The target was a DUF4376 domain-containing protein from Brevundimonas.

Target sequence: MPLTLNDALLAPGHPFTVGDIQYPANVLDLWPRADLEALGLVWVDPPADPEPTLEEAKTAARASVRAKRWESHIVVTFNGVAFASDDTAATRLVAAISARQIAQAMGLEAATATAGWEAKDGAMVPMTLNDQRGLLLAGVAKTQAAFNRQAELMGEIDAAETVEAVNAIDQDTGWPE

Starting antibody Fv, with heavy (HC) and light (LC) chains each numbered sequentially: VH: EVQLVQSGAEVKKPGASVKVSCKASGYTITDFLMYWVRQAPGQGLEWIGEIDPKDGSTNFNEKFKSRATLTVDTSTSTAYLELSSLRSEDTAVYYCARPGLEDYWGQGTLVTVSS VL: DIQMTQSPSSLSASVGDRVTITCKASQNVWTSLAWFQQKPGKAPKGLIRSTSSLQSGVPSRFSGSGSGTDFTLTISSLQPEDFATYYCQQYDDPQRTFGQGTKVEIK

Here is the predicted structure of the unmutated complex.
């Protein structure tokens, strides 16, 4: 990992000087990071050489947008309570709803019956079948909004003709709340 | 064979109470909800309420909530509807029913409320 | 309360006719809708549950369709024994409600 001293890159494997004191090159390998920072050494990423191609920049941007999309809809608030709304949670909720619809059609379950449903904070919330349907629809609406925003950003990425244009795309706004 | 057999017709004065029985046979009464439905002469069907015989929990049409009581005696496999503070407009045939993909209905109990 | 409105309130038809009865819910009831047949002096008889599932022993000329708020009972070829009053009922909401009924009469 490259280091700078006074904004200049240090040559790998060479002694370096701070003030009037020359330090052997192996200090960079042997000393704690805090001691190197006290000398004024600053850790930097390697020079980006070669520069990312346009296609490499687009691939990275698309991955970043997908990650932000996922984070934007994995939790939904329903009746003031936060619930998981990722794909696994949605699948479990659809299964519960489907089973309860069958049970009620067969006369095995009252419409007022509740089942405990786990909130993000671990509390078990009593939910009727219609409560669970409301939770599902809230999660679906948030997920749809997240995918709509992702599609907008993917279109901007696809239309970009330079690495600078890709890097200028604002990926941090427009997500569902 | 599943059967729901109800008690006989009743004649009551306004302000009285009536208790209609519904004896279930041919199935385990605690496995299914029991509905109560009424039909005034020349009128449509009106849901009164339901009971889950497994735990005795009930749910009522708000119209009847203050006057209706649903119970089940699991030892006799018999459900009961009690309706208090009767009025002339409570004159109807009262049915018990077991909902499901095979619906079963009692024969009906005529309750007549008149001075 | 979810109001269930049937149309028509009555109809006259001949044996062999295709009869369609509609039921509209004031709110979404998903597929939790049943149809009942009632002849004078008799208890109601279940025909259809879950919108389209025929109950045991119900002739295949009866069918149900719809979802959400709009539901239909169809009799594909009316038979003499089908002259009766028909009711829809939603069982989605804890406040179960019936439609007002549709009387099917001989023309």
């Amino acid at each position: 990992m490259p280091l700078t001293l006074n904004d200049a890159l240090l040559a790998p494997g060479h002694p370096f000087t701070v003030g009037d004191i020359q330090y052997p090159a192996n200090v960079l390998d042997l000393w704690p990071r805090a001691d190197l920072e006290a000398l004024g050494l600053v850790w930097v990423d390697p020079p980006a050489d070669p520069e990312p191609t346009l296609e490499e920049a687009k691939t990275a941007a698309r991955a970043s947008v997908r990650a932000k999309r996922w984070e934007s809809h994995i939790v939904v608030t329903f009746n003031g309570v936060a619930f998981a709304s990722d794909d696994t949670a949605a699948t479990r909720l659809v299964a519960a709803i489907s089973a309860r619809q069958i049970a009620q059609a067969m006369g095995l379950e009252a419409a007022t019956a509740t089942a405990g449903w786990e909130a993000k904070d671990g509390a078990m919330v009593p939910m009727t079948l219609n409560d669970q349907r409301g939770l599902l629809l809230a999660g679906v609406a948030k997920t749809q909004a997240a995918f709509n925003r992702q599609a907008e950003l993917m279109g901007e990425i696809d239309a970009a003709e330079t690495v600078e244009a890709v890097n200028a795309i604002d990926q941090d706004t427009g997500w569902p709340e | 064979e599943v059967q729901l057999v109800q008690s006989g017709a009743e004649v009551k004065k306004p302000g009285a109470s009536v208790k209609v029985s519904c004896k279930a046979s041919g199935y385990t009464i605690t496995d299914f909800l029991m509905y109560w439905v009424r039909q005034a002469p020349g009128q449509g069907l009106e849901w009164i309420g339901e009971i889950d015989p497994k735990d005795g929990s009930t749910n009522f049409n708000e119209k009847f909530k203050s006057r209706a009581t649903l119970t089940v005696d699991t030892s006799t496999s018999t459900a009961y509807l009690e309706l208090s503070s009767l009025r002339s407009e409570d004159t109807a045939v009262y049915y018990c029913a077991r909902p499901g993909l095979e619906d079963y209905w009692g024969q009906g109990t005529l309750v007549t409320v008149s001075s | 309360d979810i109001q269930m409105t049937q149309s028509p309130s009555s109809l006259s038809a001949s044996v062999g006719d295709r009869v369609t009865i509609t039921c509209k819910a004031s709110q979404n009831v998903w597929t939790s809708l049943a149809w009942f047949q009632q002849k004078p002096g008799k208890a109601p008889k279940g025909l259809i549950r879950s919108t389209s599932s025929l109950q045991s022993g119900v002739p295949s000329r009866f069918s149900g369709s719809g979802s959400g708020t709009d539901f239909t009972l169809t009799i594909s070829s009316l038979q003499p024994e089908d002259f009766a009053t028909y009711y829809c009922q939603q069982y989605d909401d804890p406040q179960r409600t019936f439609g007002q009924g549709t009387k099917v009469e001989i023309k």

All structures and binding effects here were computed, and none was tested experimentally.

## Round 1: HC 33, LC 92

After HC L33→R and LC D92→L, the predicted affinity was lower. These put a positive charge in CDR-H1 and removed a negative one from CDR-L3. Neither the starting design nor the variant could be placed reliably on the target, so no contacts explained the drop. The starting design remained the parent.

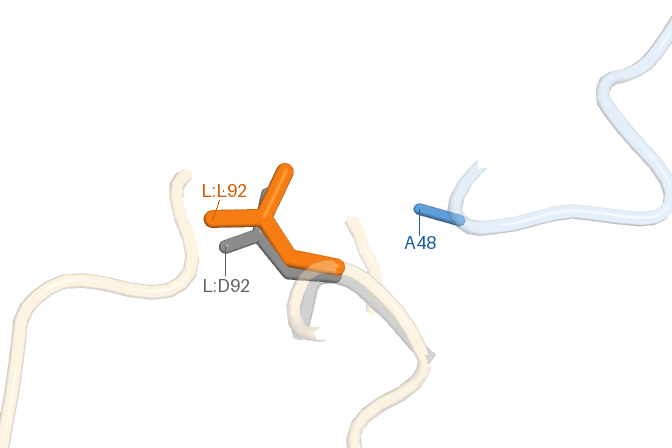
LC D92→L near target A48, with the old binder laid onto the new pose, the old side chain gray, the new one orange and target residues blue. Here and below, any dashes link polar atoms that lie close in one sampled model; a bond that most other predictions lack is treated as absent in the text.

## Round 2: HC 32, LC 92

Modeled next were HC F32→N and LC D92→S, which appeared to enhance binding. A defined pose emerged: HC N32 in CDR-H1 hydrogen-bonded to the backbone of target M106, while LC S92 bonded to target N130 through both backbone and side chain. Small polar residues plausibly suited these exposed polar groups, though either mutation could have driven the gain. Both were kept.

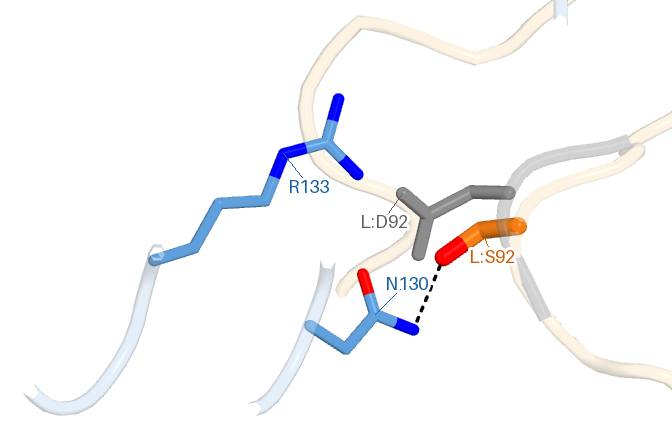
LC D92→S with target N130 and R133.

## Round 3: HC 100, LC 32 and 96

With HC G100→P, LC S32→W and LC R96→H, the binder was expected to bind far less tightly. In the parent, LC S32 in CDR-L1 hydrogen-bonded to target R133, HC G100 in CDR-H3 grazed target A105 and M106, and LC R96 brushed target A110 and A111. The variant had no reliable pose and was dropped. Tryptophan may have crowded a polar site, or proline may have distorted CDR-H3.

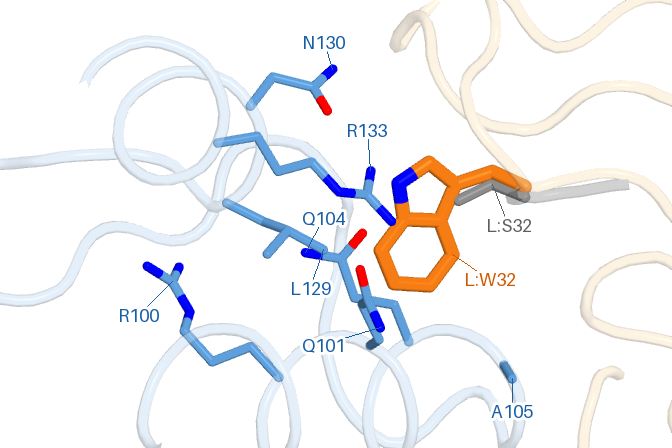
LC S32→W, laid onto the parent's pose, with target residues including Q104, N130 and R133.

## Round 4: LC 91 and 94

After LC Y91→K and LC P94→S, the computed affinity was much lower. Both CDR-L3 residues had provided packing, LC Y91 against target A105 and LC P94 against target A111 and T112. The new pose was uncertain, but a charged lysine was probably a poor substitute for a ring covering an alanine methyl group. The parent stayed.

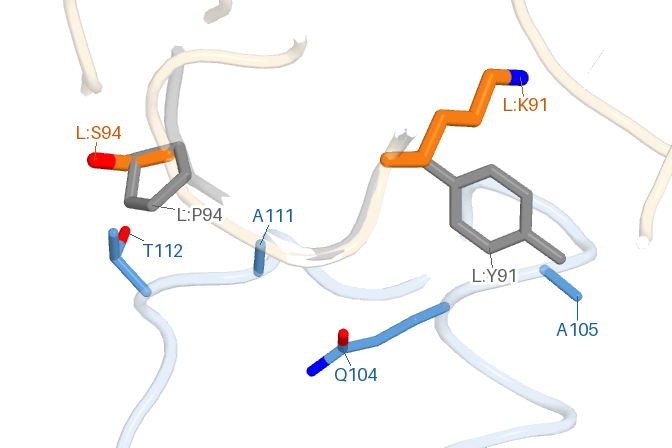
LC P94→S and LC Y91→K with target Q104, A105, A111 and T112.

## Round 5: HC 32, LC 92

This round modeled HC N32→K and LC S92→D, which appeared to impair binding severely. They replaced the side chains bonded to the target's M106 backbone and N130, and no dependable pose remained. The starting design, also with LC D92, had lacked one too, hinting that aspartate was unwelcome here, although the lysine could have contributed. Neither was kept.

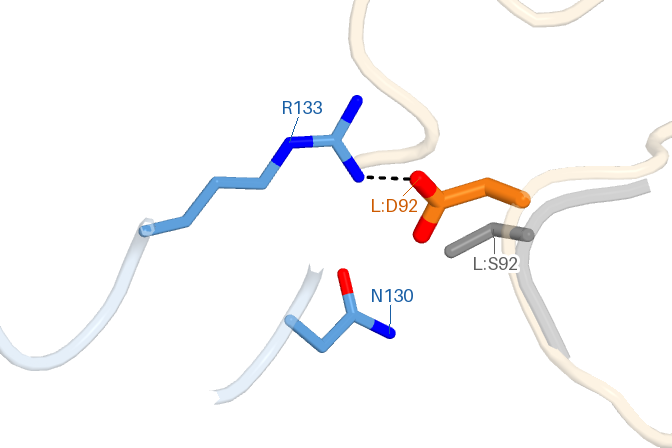
LC S92→D with target N130 and R133.

## Round 6: HC 32, LC 30

With HC N32→L and LC W30→N, binding was expected to be far weaker. Leucine could not supply the side-chain hydrogen bond to the backbone of target M106. Asparagine lacked the broad ring that LC W30 had laid against target R133 and L137. Either loss might have explained why the variant could not be placed with confidence, and the parent was retained.

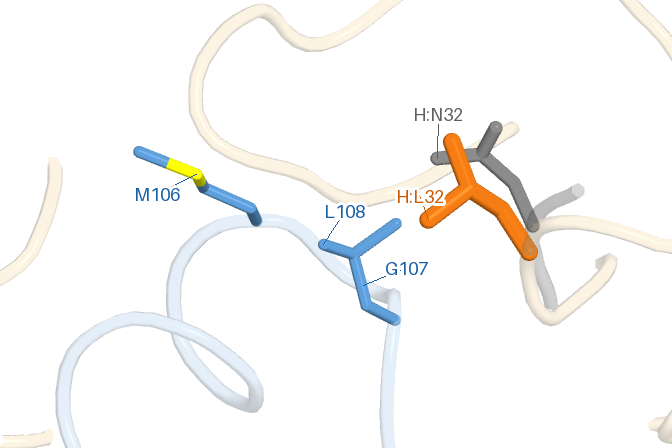
HC N32→L, laid onto the parent's pose, with target M106, G107 and L108.

## Round 7: HC 33, LC 31

After HC L33→I and LC T31→N, the predicted affinity was about the same. Isoleucine kept the backbone-to-backbone hydrogen bond with target G107 and the packing against target A110, but no longer packed against G107. LC N31, like the threonine, only skimmed target Q101 and R133. LC S92 gained a hydrogen bond to target R133. These small shifts may have balanced out, and the parent was unchanged.

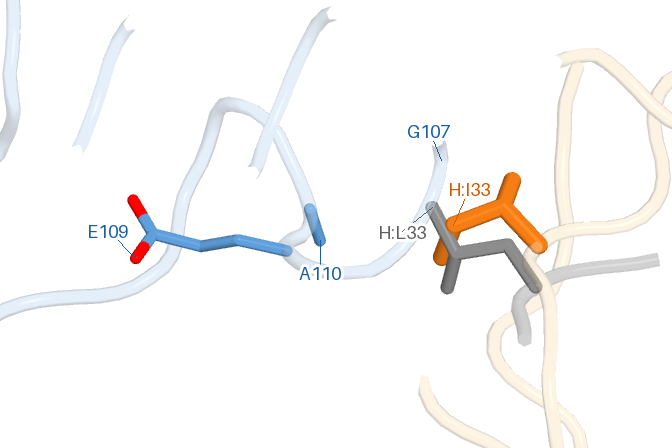
HC L33→I with target G107, E109 and A110.

## Round 8: HC 33 and 101, LC 91

Modeled together, HC L33→G, HC L101→F and LC Y91→F appeared to weaken binding greatly. All three altered packing residues: HC L33 had rested on target G107 and A110, HC L101 on target M106, and LC Y91 on target A105. Glycine removed a side chain, and phenylalanine may have fitted poorly against M106. Without a trustworthy pose, the cause stayed unclear. The set was discarded.

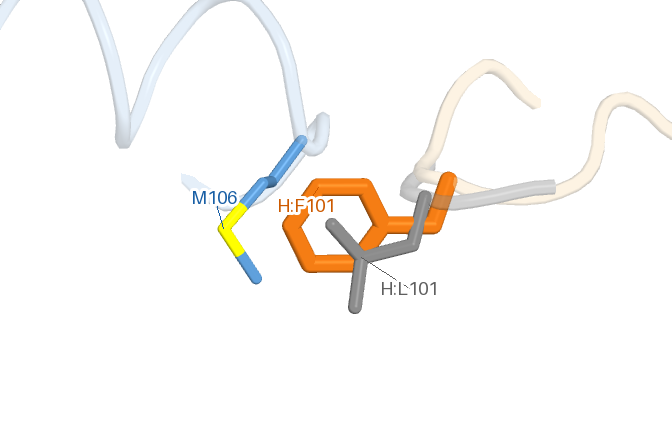
HC L101→F with target M106.

## Round 9: LC 32 and 95

With LC S32→D and LC Q95→P, the binder was expected to bind much more tightly. The hydrogen bond from LC 32 to target R133 became a salt bridge, pairing a short carboxylate with the positive guanidinium group. LC W30 and LC D93 also gained hydrogen bonds to target N130.

LC 95 made no persistent target contact before or after. Charge pairing was the likelier explanation, but proline may have helped by stiffening CDR-L3. This variant became the parent.

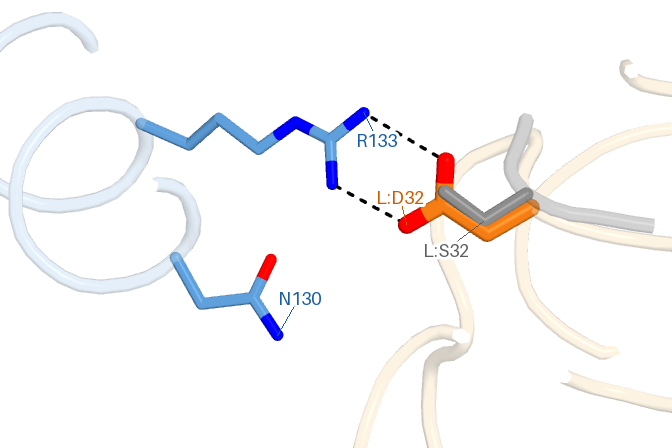
LC S32→D with target N130 and R133.

## Round 10: HC 31, LC 91 and 94

After HC D31→T, LC Y91→W and LC P94→A, the computed affinity was higher. LC W91 kept the packing against target A105 with a larger ring, while LC A94 only brushed target A111 and T112, where proline had packed. HC T31 lightly touched target G107 as well as L108, which aspartate had grazed.

Elsewhere, HC K54 gained a hydrogen bond to the backbone of target L108, and LC D93 lost its bond to target N130. The broader ring or the new bond may have outweighed the losses. All three mutations were carried forward.

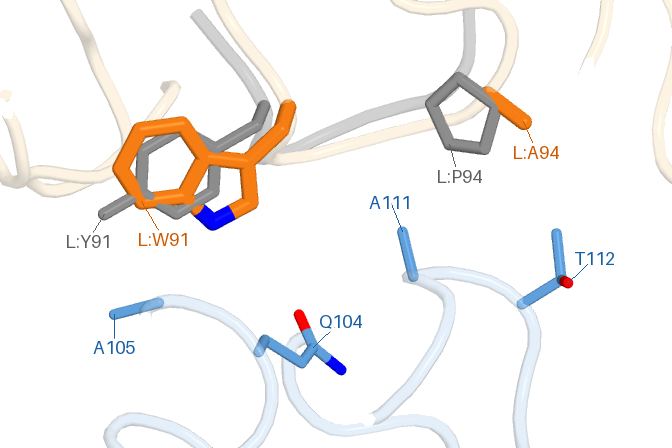
LC Y91→W and LC P94→A with target Q104, A105, A111 and T112.

## Round 11: HC 33, LC 49

Here the model carried HC L33→M and LC R49→Y, which appeared to impair binding. The framework residue LC R49 had packed against target A105 and hydrogen-bonded to its backbone, whereas tyrosine made only glancing contact. HC M33 retained the contacts with target G107 and A110 but lost leucine's packing against target E109. The bond from HC K54 to target L108 also disappeared. A looser hold on this stretch probably accounted for the decline, and the parent stayed.

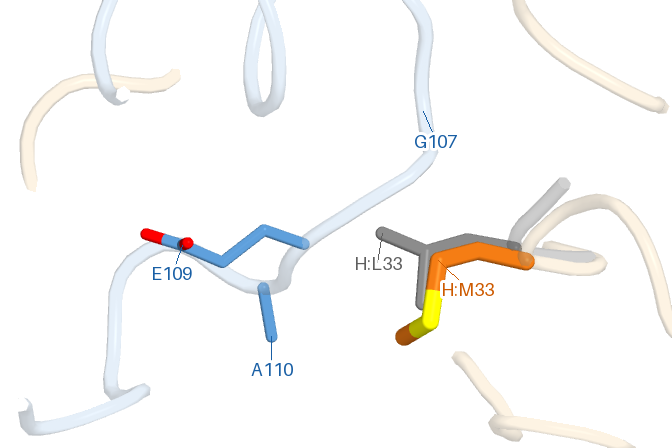
HC L33→M with target G107, E109 and A110.

## Round 12: HC 32, LC 96

With HC N32→H and LC R96→S, tighter binding was expected. HC 32 traded its hydrogen bond to the backbone of target M106 for packing against target L108, while HC P99 stopped packing against target G107. Histidine's ring may have suited that leucine, although phenylalanine here had not been enough in the starting design. Neither residue at LC 96 made steady target contact, so any contribution was probably indirect. Both mutations joined the parent.

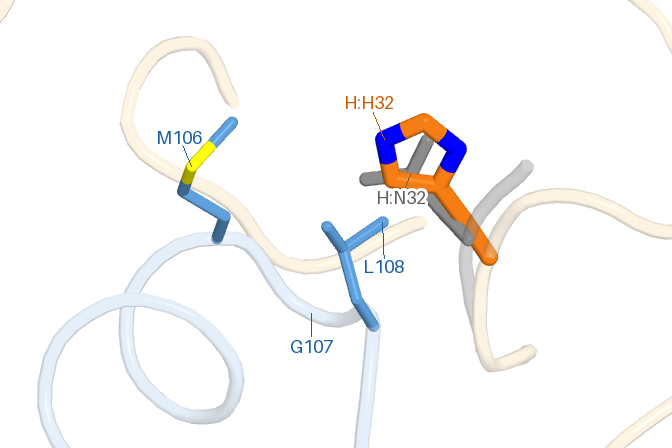
HC N32→H with target M106, G107 and L108.

## Round 13: LC 32 and 49

After LC D32→Q and LC R49→L, the predicted affinity was far lower. Glutamine hydrogen-bonded to target Q104 and R133 but gave up the salt bridge. Leucine packed against target A105 but lost arginine's bond to its backbone. Even with LC W91 newly packing against target Q104, neutral contacts apparently could not replace those of the charged side chains. Neither mutation was kept.

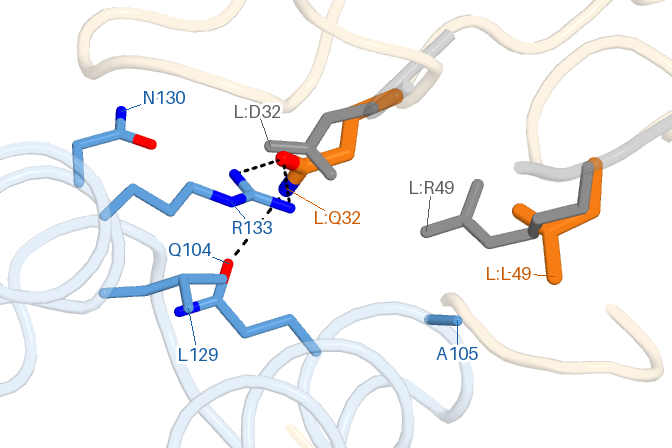
LC D32→Q and LC R49→L with target residues including Q104, A105 and R133.

## Round 14: HC 50 and 100

The modeled mutations were HC E50→Y and HC G100→L, and they appeared to impair binding severely. Both turned glancing contacts into closer ones: HC Y50 in CDR-H2 packed against target A110 and hydrogen-bonded to target T112, and HC L100 packed against target A105.

However, HC L33 lost its packing against target E109, and HC K54 and HC N59 lost their hydrogen bonds to target L108 and T112, respectively. The added bulk may have displaced the heavy chain from the target loop. The parent was retained.

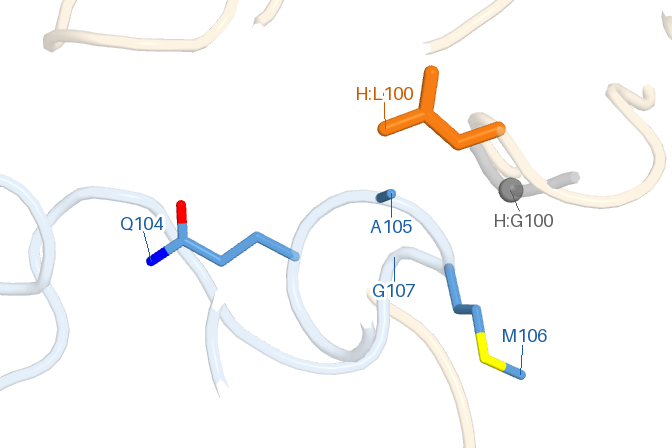
HC G100→L with target Q104, A105, M106 and G107.

## The resulting design

The best design came from round 12 and was predicted to bind far better than the start. It carried HC D31→T and F32→H, plus LC S32→D, Y91→W, D92→S, P94→A, Q95→P and R96→S.

Final sequence: VH: EVQLVQSGAEVKKPGASVKVSCKASGYTITTHLMYWVRQAPGQGLEWIGEIDPKDGSTNFNEKFKSRATLTVDTSTSTAYLELSSLRSEDTAVYYCARPGLEDYWGQGTLVTVSS VL: DIQMTQSPSSLSASVGDRVTITCKASQNVWTDLAWFQQKPGKAPKGLIRSTSSLQSGVPSRFSGSGSGTDFTLTISSLQPEDFATYYCQQWSDAPSTFGQGTKVEIK

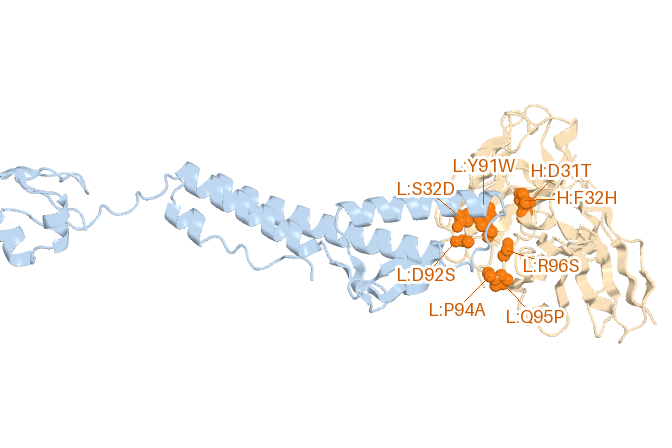
The whole final complex, with the target pale blue, the binder pale orange and side chains that differ from the start as orange spheres.

## What the predictions favored

Against the target helix bearing N130, R133 and L137, the predictions favored aspartate at LC 32 to pair with R133, a small polar serine at LC 92 to bond with N130, and tryptophan at LC 30 to reach all three. At target A105 and M106, they favored a broad aromatic at LC 91, arginine at LC 49 for the A105 backbone, and leucine at HC 101 against M106.

Along the target's G107–T112 loop, the preferred design packed histidine at HC 32 against L108 and kept a branched aliphatic residue at HC 33, whose backbone bonded to G107. HC K54 and HC N59 supplied hydrogen bonds to the L108 backbone and T112.

The predictions argued against neutralizing LC D32, replacing LC R49, putting lysine at LC 91, restoring aspartate at LC 92, or adding bulk at HC 50 and 100. Every round combined mutations, so these single-position preferences remained inferences. New contacts did not guarantee better predicted binding, especially when they cost the salt bridge or established hydrogen bonds along the loop.